# A Nanobody on the Tyrosine Face of a MerR-Family Regulator

A tyrosine on a helix is the most distinctive feature of this site: side chains from several parts of the binder gather around it. It belongs to a bacterial DNA-binding transcriptional regulator of the MerR family, and the binder is a nanobody. Everything said here about structure or binding is calculated, and none of it has been tested at the bench.

Target sequence: MNMKKFSDLVGLSSYTLRYYEKIGLLKHVQRNSSGHRVYSNRDIDWINFIKRLKDTGMPLEEIQKYASLRDIGAQTRADRQALLEKHREKLKQHIQQQVEHLDALEVKIDLYKSGKVS

Starting nanobody: QVQLQESGGGLVQAGGSLRLSCAASGGISNIFHMAWFRQAPGKAREFAAGIFTGDSDTDYEDSVKGRFTISRDNAKNTMYLQMNSLKPEDTAVYYCAALVITRTGGKPYLVEEIYWGKGTQVTVSS

Folding the sequences together gives this model.
Amino acid sequence: MNMKKFSDLVGLSSYTLRYYEKIGLLKHVQRNSSGHRVYSNRDIDWINFIKRLKDTGMPLEEIQKYASLRDIGAQTRADRQALLEKHREKLKQHIQQQVEHLDALEVKIDLYKSGKVS
Amino acid sequence: QVQLQESGGGLVQAGGSLRLSCAASGGISNIFHMAWFRQAPGKAREFAAGIFTGDSDTDYEDSVKGRFTISRDNAKNTMYLQMNSLKPEDTAVYYCAALVITRTGGKPYLVEEIYWGKGTQVTVSS
Repeated sequence: MNMKKFSDLVGLSSYTLRYYEKIGLLKHVQRNSSGHRVYSNRDIDWINFIKRLKDTGMPLEEIQKYASLRDIGAQTRADRQALLEKHREKLKQHIQQQVEHLDALEVKIDLYKSGKVS
Repeated sequence: QVQLQESGGGLVQAGGSLRLSCAASGGISNIFHMAWFRQAPGKAREFAAGIFTGDSDTDYEDSVKGRFTISRDNAKNTMYLQMNSLKPEDTAVYYCAALVITRTGGKPYLVEEIYWGKGTQVTVSS
């Protein structure tokens, strides 16, 4: 599929897609005989995975490290797994903190409901 | 809240030269990449040249490589596009763009916003 269709499907602008290519998050983007970029369903799955890493707060340099390891191939599978496991533990810690913040917020809301706030 | 202001567009004969400027203000410490895009009549907006604000690494679309030179003055927060050997097919509205990323604890995160200038017309007559 062309860049316009791919951009619409993944919800990223053409500038963002070119930027991802330049910083190594999109590797080996194919070109047709006219020199235009061609994207595959595998590229959709990959971008959606990057978006999950982004949305869960992975730093850019760690996303780039994962992409570089993936590009090397199957011999880096254990390294890629370890990187995701480390991220999972950070995400668990963040979720626990957000649960604690929600509990504190509920206490504050209860004060408003009871009329105990000025 | 990055604001971009282009200047330097105009009418020029084929083979001539123009220099475009894009001054950036507001939130400029978060700009990670700046670029020139162009949009010819009836066409999509297309990348022409880009520059990273950190290491000043540059990239060019093949159709402008060797004729266009992108540069940046960090002290003035201004990006330039020197356009030489202009052709009628270079006729377009040229847009300045900036890609801003979020930093937390000094580390960049892939939370990007894109800001666009209003564009400046470049017309190359044959």

Numbering runs sequentially along each chain, so nanobody positions do not follow an antibody scheme. The tyrosine is target Tyr15. In the starting model, binder His33, Leu99 and Ile114 all touch it. Nearby, binder Leu110 sits among target Tyr20, Leu25, Lys54, Leu60 and Ile63, while binder Asp59 and Glu112 face target Arg18 and Lys54.

## Leu110 and the greasy pocket

What happens when CDR3 residue Leu110 is cut back by p.Leu110Gly?

The edit is predicted to impair binding severely, so the starting design remains the best design so far. Leucine touches target Tyr20, Leu25, Lys54, Leu60 and Ile63. Glycine has no side chain to replace those contacts, which probably explains the loss, though the variant's own pose is uncertain.

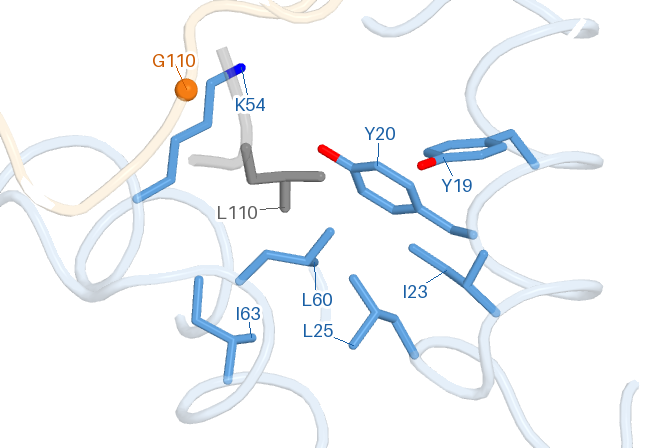
Close-up of p.Leu110Gly laid onto the earlier design's pose, with the old side chain gray, the new one orange and target residues including Tyr20, Lys54 and Leu60 blue. Only one of the repeated predictions is pictured each time, with dashes for its possible hydrogen bonds; the text follows the consensus of the predictions, so the two can differ.

How does a variant carrying both p.Leu110Met and p.Glu112Val in CDR3 compare?

Predicted affinity falls sharply, and neither edit is kept. Glu112 hydrogen-bonds to target Tyr20 and forms a salt bridge with target Lys54; uncharged valine can do neither, a likely part of the problem. Methionine's share cannot be separated, and the model settles on no reliable placement for either residue.

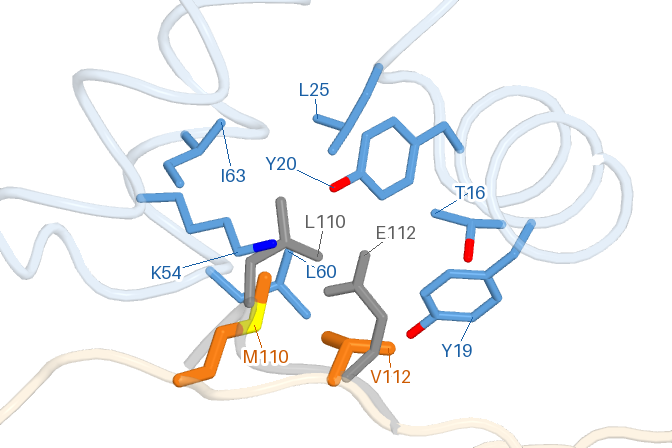
Close-up of p.Leu110Met and p.Glu112Val laid onto the earlier design's pose, with target Thr16, Tyr20, Lys54 and Leu60 among the residues drawn.

What if p.Asp59Gln in CDR2 is paired with p.Leu110Tyr in CDR3?

The modelled interface deteriorates badly, and the best design so far is unchanged. Asp59 has a salt bridge with target Arg18 and lies against target Lys22. Glutamine carries no charge, and tyrosine is bulkier and more polar than leucine, so either edit could contribute. The new contacts cannot be read with confidence.

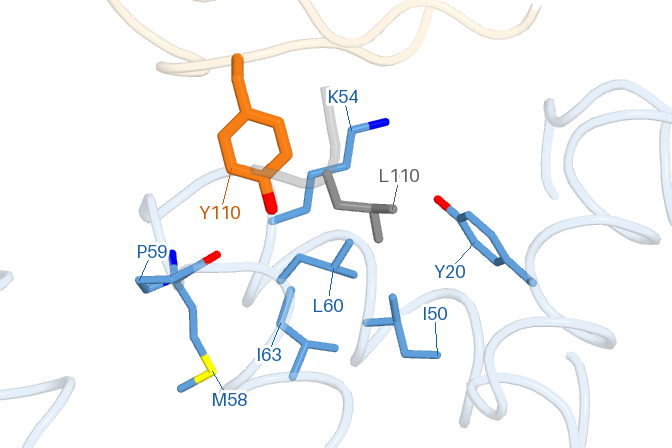
Close-up of p.Leu110Tyr laid onto the earlier design's pose, with target Tyr20, Lys54, Pro59 and Leu60 among the residues drawn.

## Leu99 and the Leu60 edge

What do p.Leu99Phe and p.Pro108Val, both in CDR3, do together?

They are predicted to impair binding, and the variant is set aside. Leu99 touches target Tyr15 and Tyr19, while Pro108 pairs backbone to backbone with target Leu60 and rests on it. Phenylalanine's extra size may be hard to fit, but the placement is unclear and the two edits are not separated.

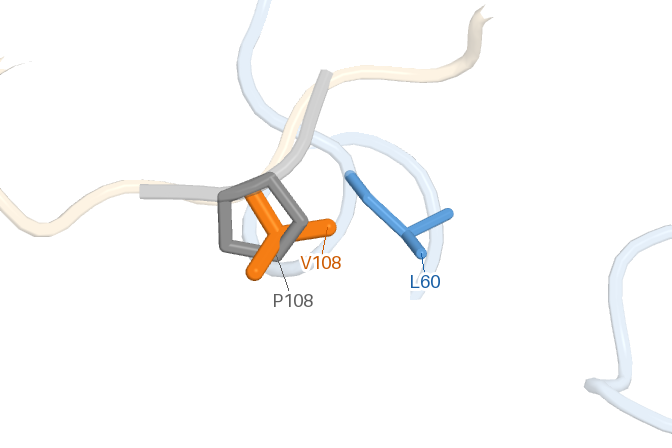
Close-up of p.Pro108Val beside target Leu60.

And p.Leu99Tyr, made alone?

Predicted affinity falls by a large margin; the best design so far stands. Leucine offers a compact, greasy surface to target Tyr15 and Tyr19. Tyrosine is larger and adds a polar hydroxyl, which may suit this spot poorly, though no dependable pose shows where it goes.

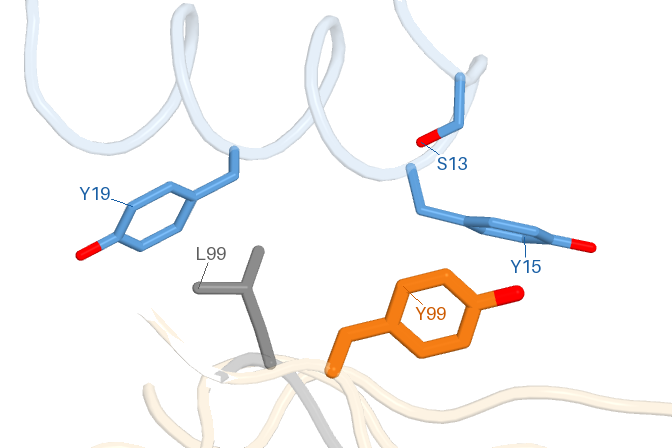
Close-up of p.Leu99Tyr with target Ser13, Tyr15 and Tyr19.

What results from p.Lys107Arg with p.Pro108Val in CDR3?

The modelled interface improves, and this variant becomes the best design so far. Lys107 has no lasting contact with the target, whereas Arg107 touches target Pro59 and forms a salt bridge with target Glu62, despite lying near the like-charged Lys90. Val108 keeps both the backbone pairing and the contact with Leu60. Leu110 loses its touch on target Leu25 and Ile63. The new salt bridge is a plausible source of the gain, but the edits arrive together and share the credit.

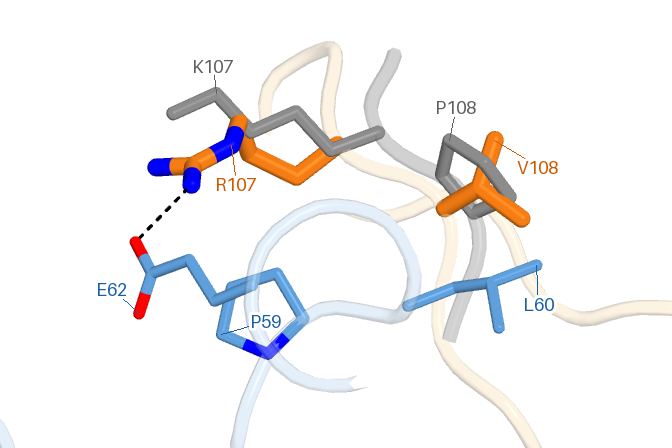
Close-up of p.Lys107Arg and p.Pro108Val with target Pro59, Leu60 and Glu62.

How does the new best design respond to p.Leu99Gly and p.Leu110Glu, both in CDR3?

Binding is predicted to be impaired severely, so both leucines stay. Leu99 lies on target Tyr15 and Tyr19; Leu110 now touches target Tyr19, Tyr20, Lys54 and Leu60. One edit removes a side chain and the other puts a charge in a largely greasy setting, and both changes could hurt. The resulting pose is not reliable enough to divide the blame.

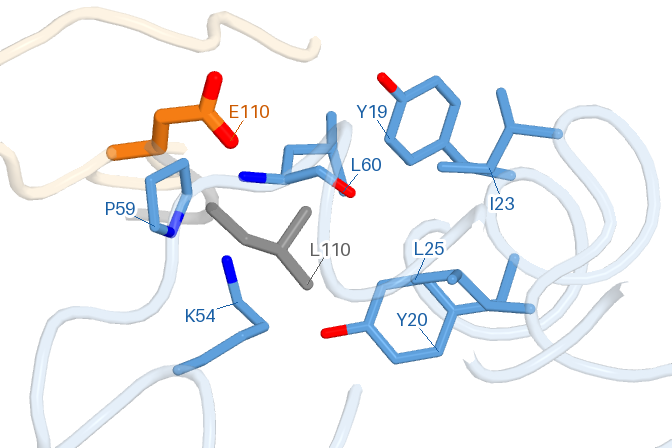
Close-up of p.Leu110Glu with target Tyr19, Tyr20, Lys54 and Leu60 among the residues drawn.

## Around Tyr15 and Lys54

What does p.Ile114Phe do near the end of CDR3?

Predicted affinity falls, and isoleucine is retained. Both side chains touch target Tyr15, so the contacts do not explain the result. Phenylalanine's greater bulk is one possible reason.

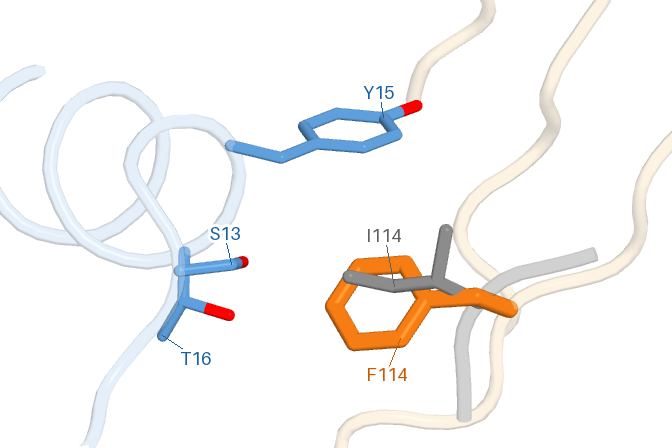
Close-up of p.Ile114Phe with target Ser13, Tyr15 and Thr16.

What about p.Met34Gln in CDR1 combined with p.Leu99Val in CDR3?

The modelled interface deteriorates greatly, and the variant is not carried forward. Residue 34 only grazes target Tyr15, before and after. Val99 still reaches Tyr15 but loses Tyr19, consistent with its shorter side chain. That loss may matter, although the polar glutamine cannot be ruled out as a cause.

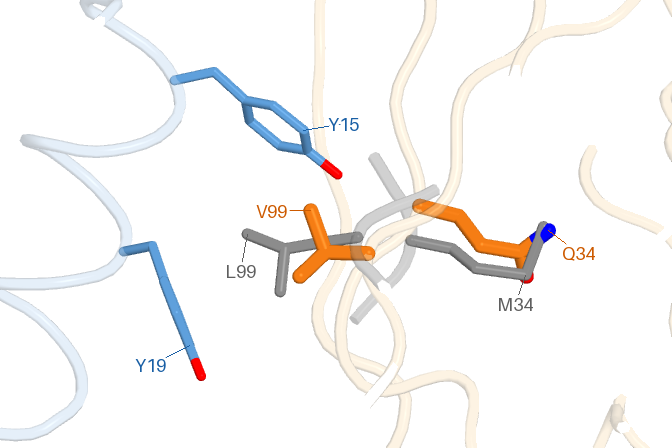
Close-up of p.Met34Gln and p.Leu99Val with target Tyr15 and Tyr19.

Does it matter which acid sits at position 112 of CDR3, as p.Glu112Asp asks?

It does: the edit is predicted to improve binding by a large margin, and it joins the best design so far. Both acids hydrogen-bond to target Tyr20 and form a salt bridge with target Lys54. Aspartate also lies against Lys54, and His33 gains contact with target Tyr19. The shorter acid probably fits more closely while keeping the charge.

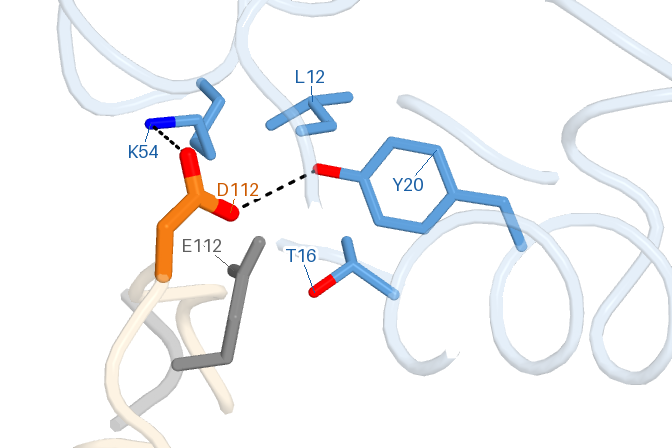
Close-up of p.Glu112Asp with target Leu12, Thr16, Tyr20 and Lys54.

What follows from p.His33Tyr in CDR1?

Predicted affinity drops steeply, and histidine remains. His33 hydrogen-bonds to target Tyr15 through both its backbone and its side chain, and rests on Tyr15 and Tyr19. Tyrosine is larger and may disturb this arrangement, but its pose is too uncertain to show which contacts survive.

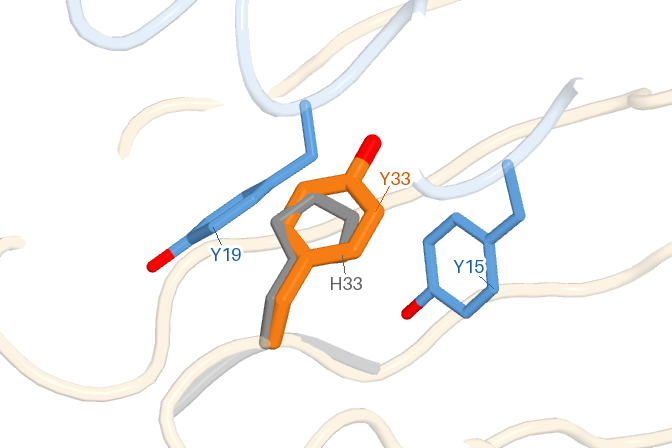
Close-up of p.His33Tyr laid onto the earlier design's pose, with target Tyr15 and Tyr19.

## CDR2 and the CDR3 leucines

How much does the ring at CDR2 position 52 matter, judging by p.Phe52Leu?

Very little: predicted affinity is essentially unchanged, and the best design so far keeps phenylalanine. Phe52 touches target Tyr19, Lys22 and Ile23. Leucine gives up Ile23 but keeps the other two, and binder Asp57 gains contact with Lys22. That gain may offset the loss.

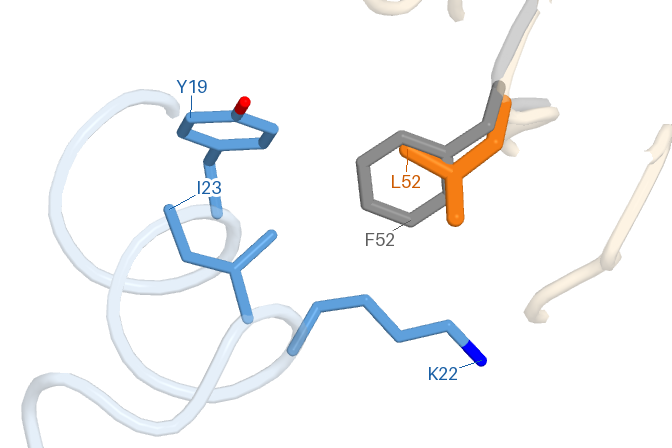
Close-up of p.Phe52Leu with target Tyr19, Lys22 and Ile23.

What do p.Leu99Ile and p.Leu110Phe do as a pair in CDR3?

They are predicted to impair binding severely, and neither is adopted. Ile99 still touches target Tyr15 and Tyr19. Phe110 keeps Tyr20, Lys54 and Leu60 and adds Tyr19, Leu25 and Ile63. Elsewhere, His33 loses Tyr19 and Asp59 loses Lys22. More contact at position 110 does not bring a better prediction; crowding by the larger ring is possible, but the pair leaves this open.

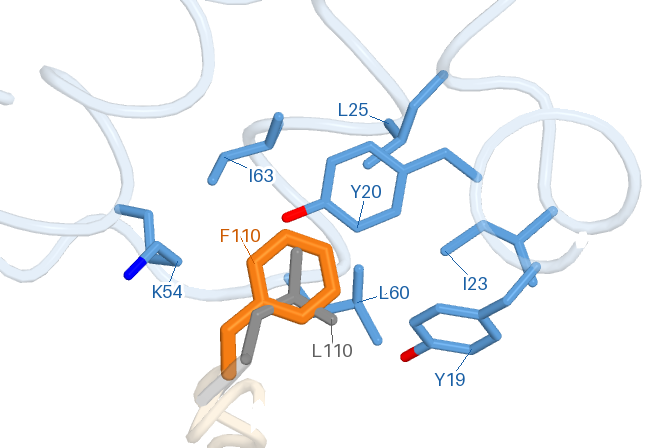
Close-up of p.Leu110Phe with target Tyr19, Tyr20, Lys54, Leu60 and Ile63 among the residues drawn.

How does p.Leu99Tyr fare in this updated background?

The modelled interface again deteriorates greatly, and leucine stays. This time the pose can be read: Tyr99 holds on to target Tyr15 but loses Tyr19, and Asp59 loses its contact with Lys22. Tyrosine's size and polarity remain the likely difficulty.

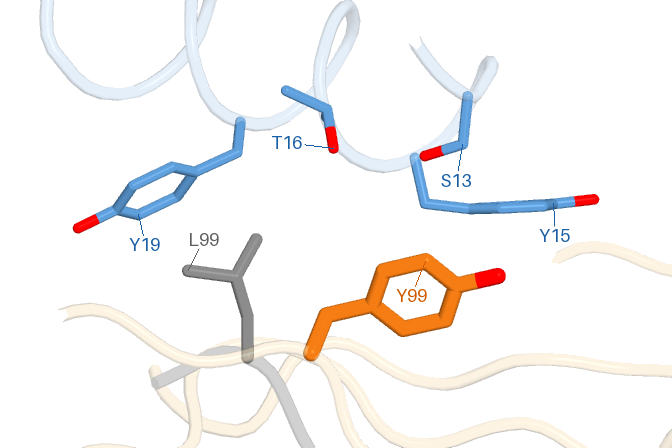
Close-up of p.Leu99Tyr with target Ser13, Tyr15, Thr16 and Tyr19.

## The CDR1 edge and the far side of CDR3

What do two added arginines do, p.Phe32Arg in CDR1 and p.Thr104Arg in CDR3?

Together they are predicted to improve binding, and both enter the best design so far. Residue 32 touches target Tyr19 before and after, and residue 104 has no lasting target contact in either form. The contacts therefore do not explain the gain, nor show which arginine matters.

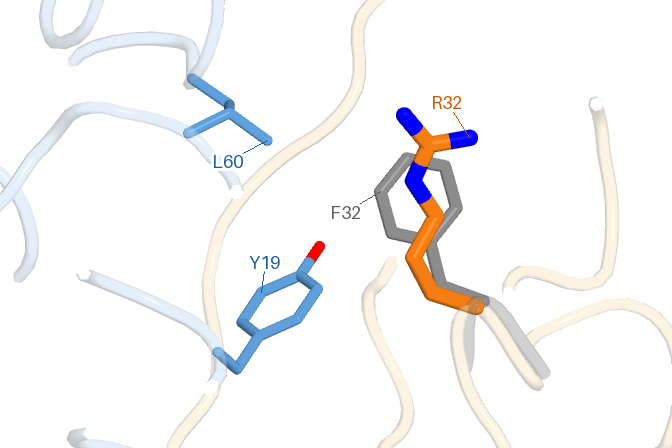
Close-up of p.Phe32Arg with target Tyr19 and Leu60.

Can CDR3 position 114 take a polar ring, through p.Ile114His?

It can, with predicted affinity about level, but the edit is not carried forward. His114 keeps the contact with target Tyr15 and adds a hydrogen bond to target Ser13. Losing isoleucine's greasy surface may cancel that benefit.

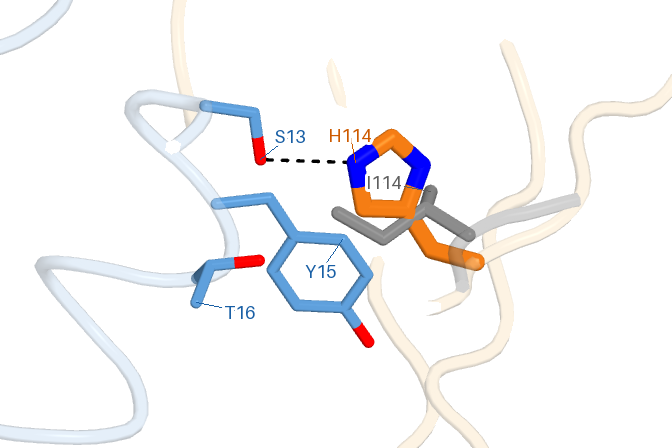
Close-up of p.Ile114His with target Ser13, Tyr15 and Thr16.

What happens when p.Leu110Trp and p.Asp112Gln are made together in CDR3?

Predicted affinity falls sharply, and the best design so far is left intact. Trp110 keeps target Tyr20, Lys54 and Leu60, adds Pro59 and Ile63, and hydrogen-bonds to the backbone of Met58. Gln112 keeps the hydrogen bond to Tyr20 but loses the salt bridge with Lys54, as expected without a charge. Arg107 also loses Pro59 and its salt bridge with Glu62, while Val108 gains contact with target His94. The lost charge pairs may outweigh the added contacts, though the edits are not separated.

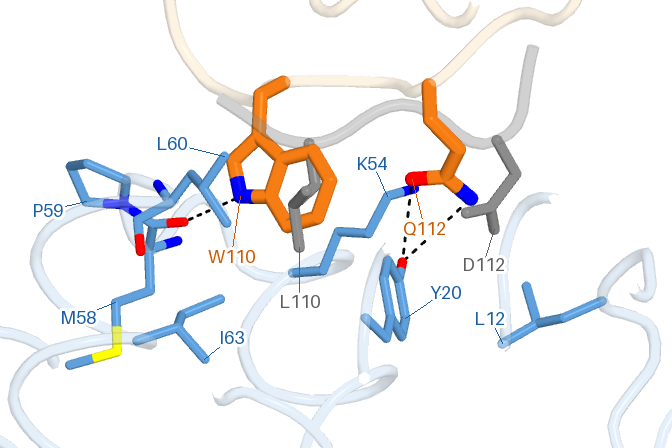
Close-up of p.Leu110Trp and p.Asp112Gln with target Tyr20, Lys54, Met58 and Leu60 among the residues drawn.

The overall best design carries p.Phe32Arg, p.Thr104Arg, p.Lys107Arg, p.Pro108Val and p.Glu112Asp. Its predicted affinity is far above that of the starting design.

Final nanobody: QVQLQESGGGLVQAGGSLRLSCAASGGISNIRHMAWFRQAPGKAREFAAGIFTGDSDTDYEDSVKGRFTISRDNAKNTMYLQMNSLKPEDTAVYYCAALVITRRGGRVYLVDEIYWGKGTQVTVSS

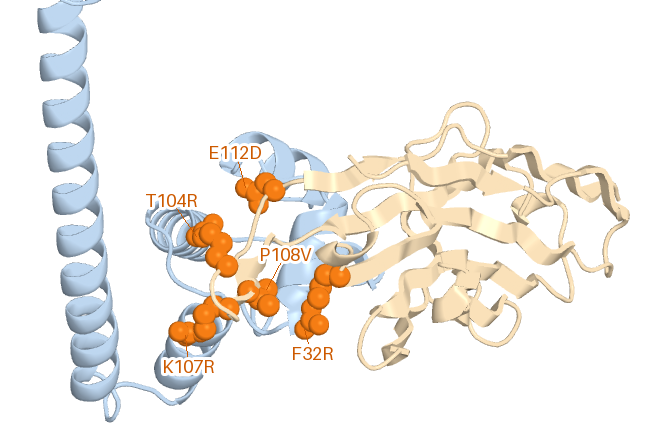
The whole final complex, with the target pale blue, the binder pale orange and the side chains that differ from the start shown as orange spheres.

## What this target wants from a binder

The predictions favor leucine at binder positions 99 and 110. At 99, it meets target Tyr15 and Tyr19; tyrosine alone does badly twice, and every other replacement fares worse in company with another edit. At 110, leucine fills the space by Tyr20, Lys54 and Leu60. Glycine alone is far worse, as are the paired variants with methionine, tyrosine, glutamate, phenylalanine or tryptophan, so extra size or contact is no safe guide.

Position 112 favors a short acid facing Tyr20 and Lys54. Aspartate beats glutamate, and the uncharged replacements appear only in poor pairs. Histidine is favored over tyrosine at 33. Arg107 with Val108 suits the edge formed by Pro59, Leu60 and the target's acidic residues, but only their joint effect is known. The same holds for Arg32 with Arg104, whose benefit is unexplained.

Some positions are more forgiving: 52 accepts phenylalanine or leucine, and 114 accepts isoleucine or histidine but not phenylalanine. Keeping Asp59 near Arg18 and Lys22 is sensible, though its only replacement is tested alongside a change at 110. Above all, the predictions advise against bulk at 99 and against giving up the acid at 112.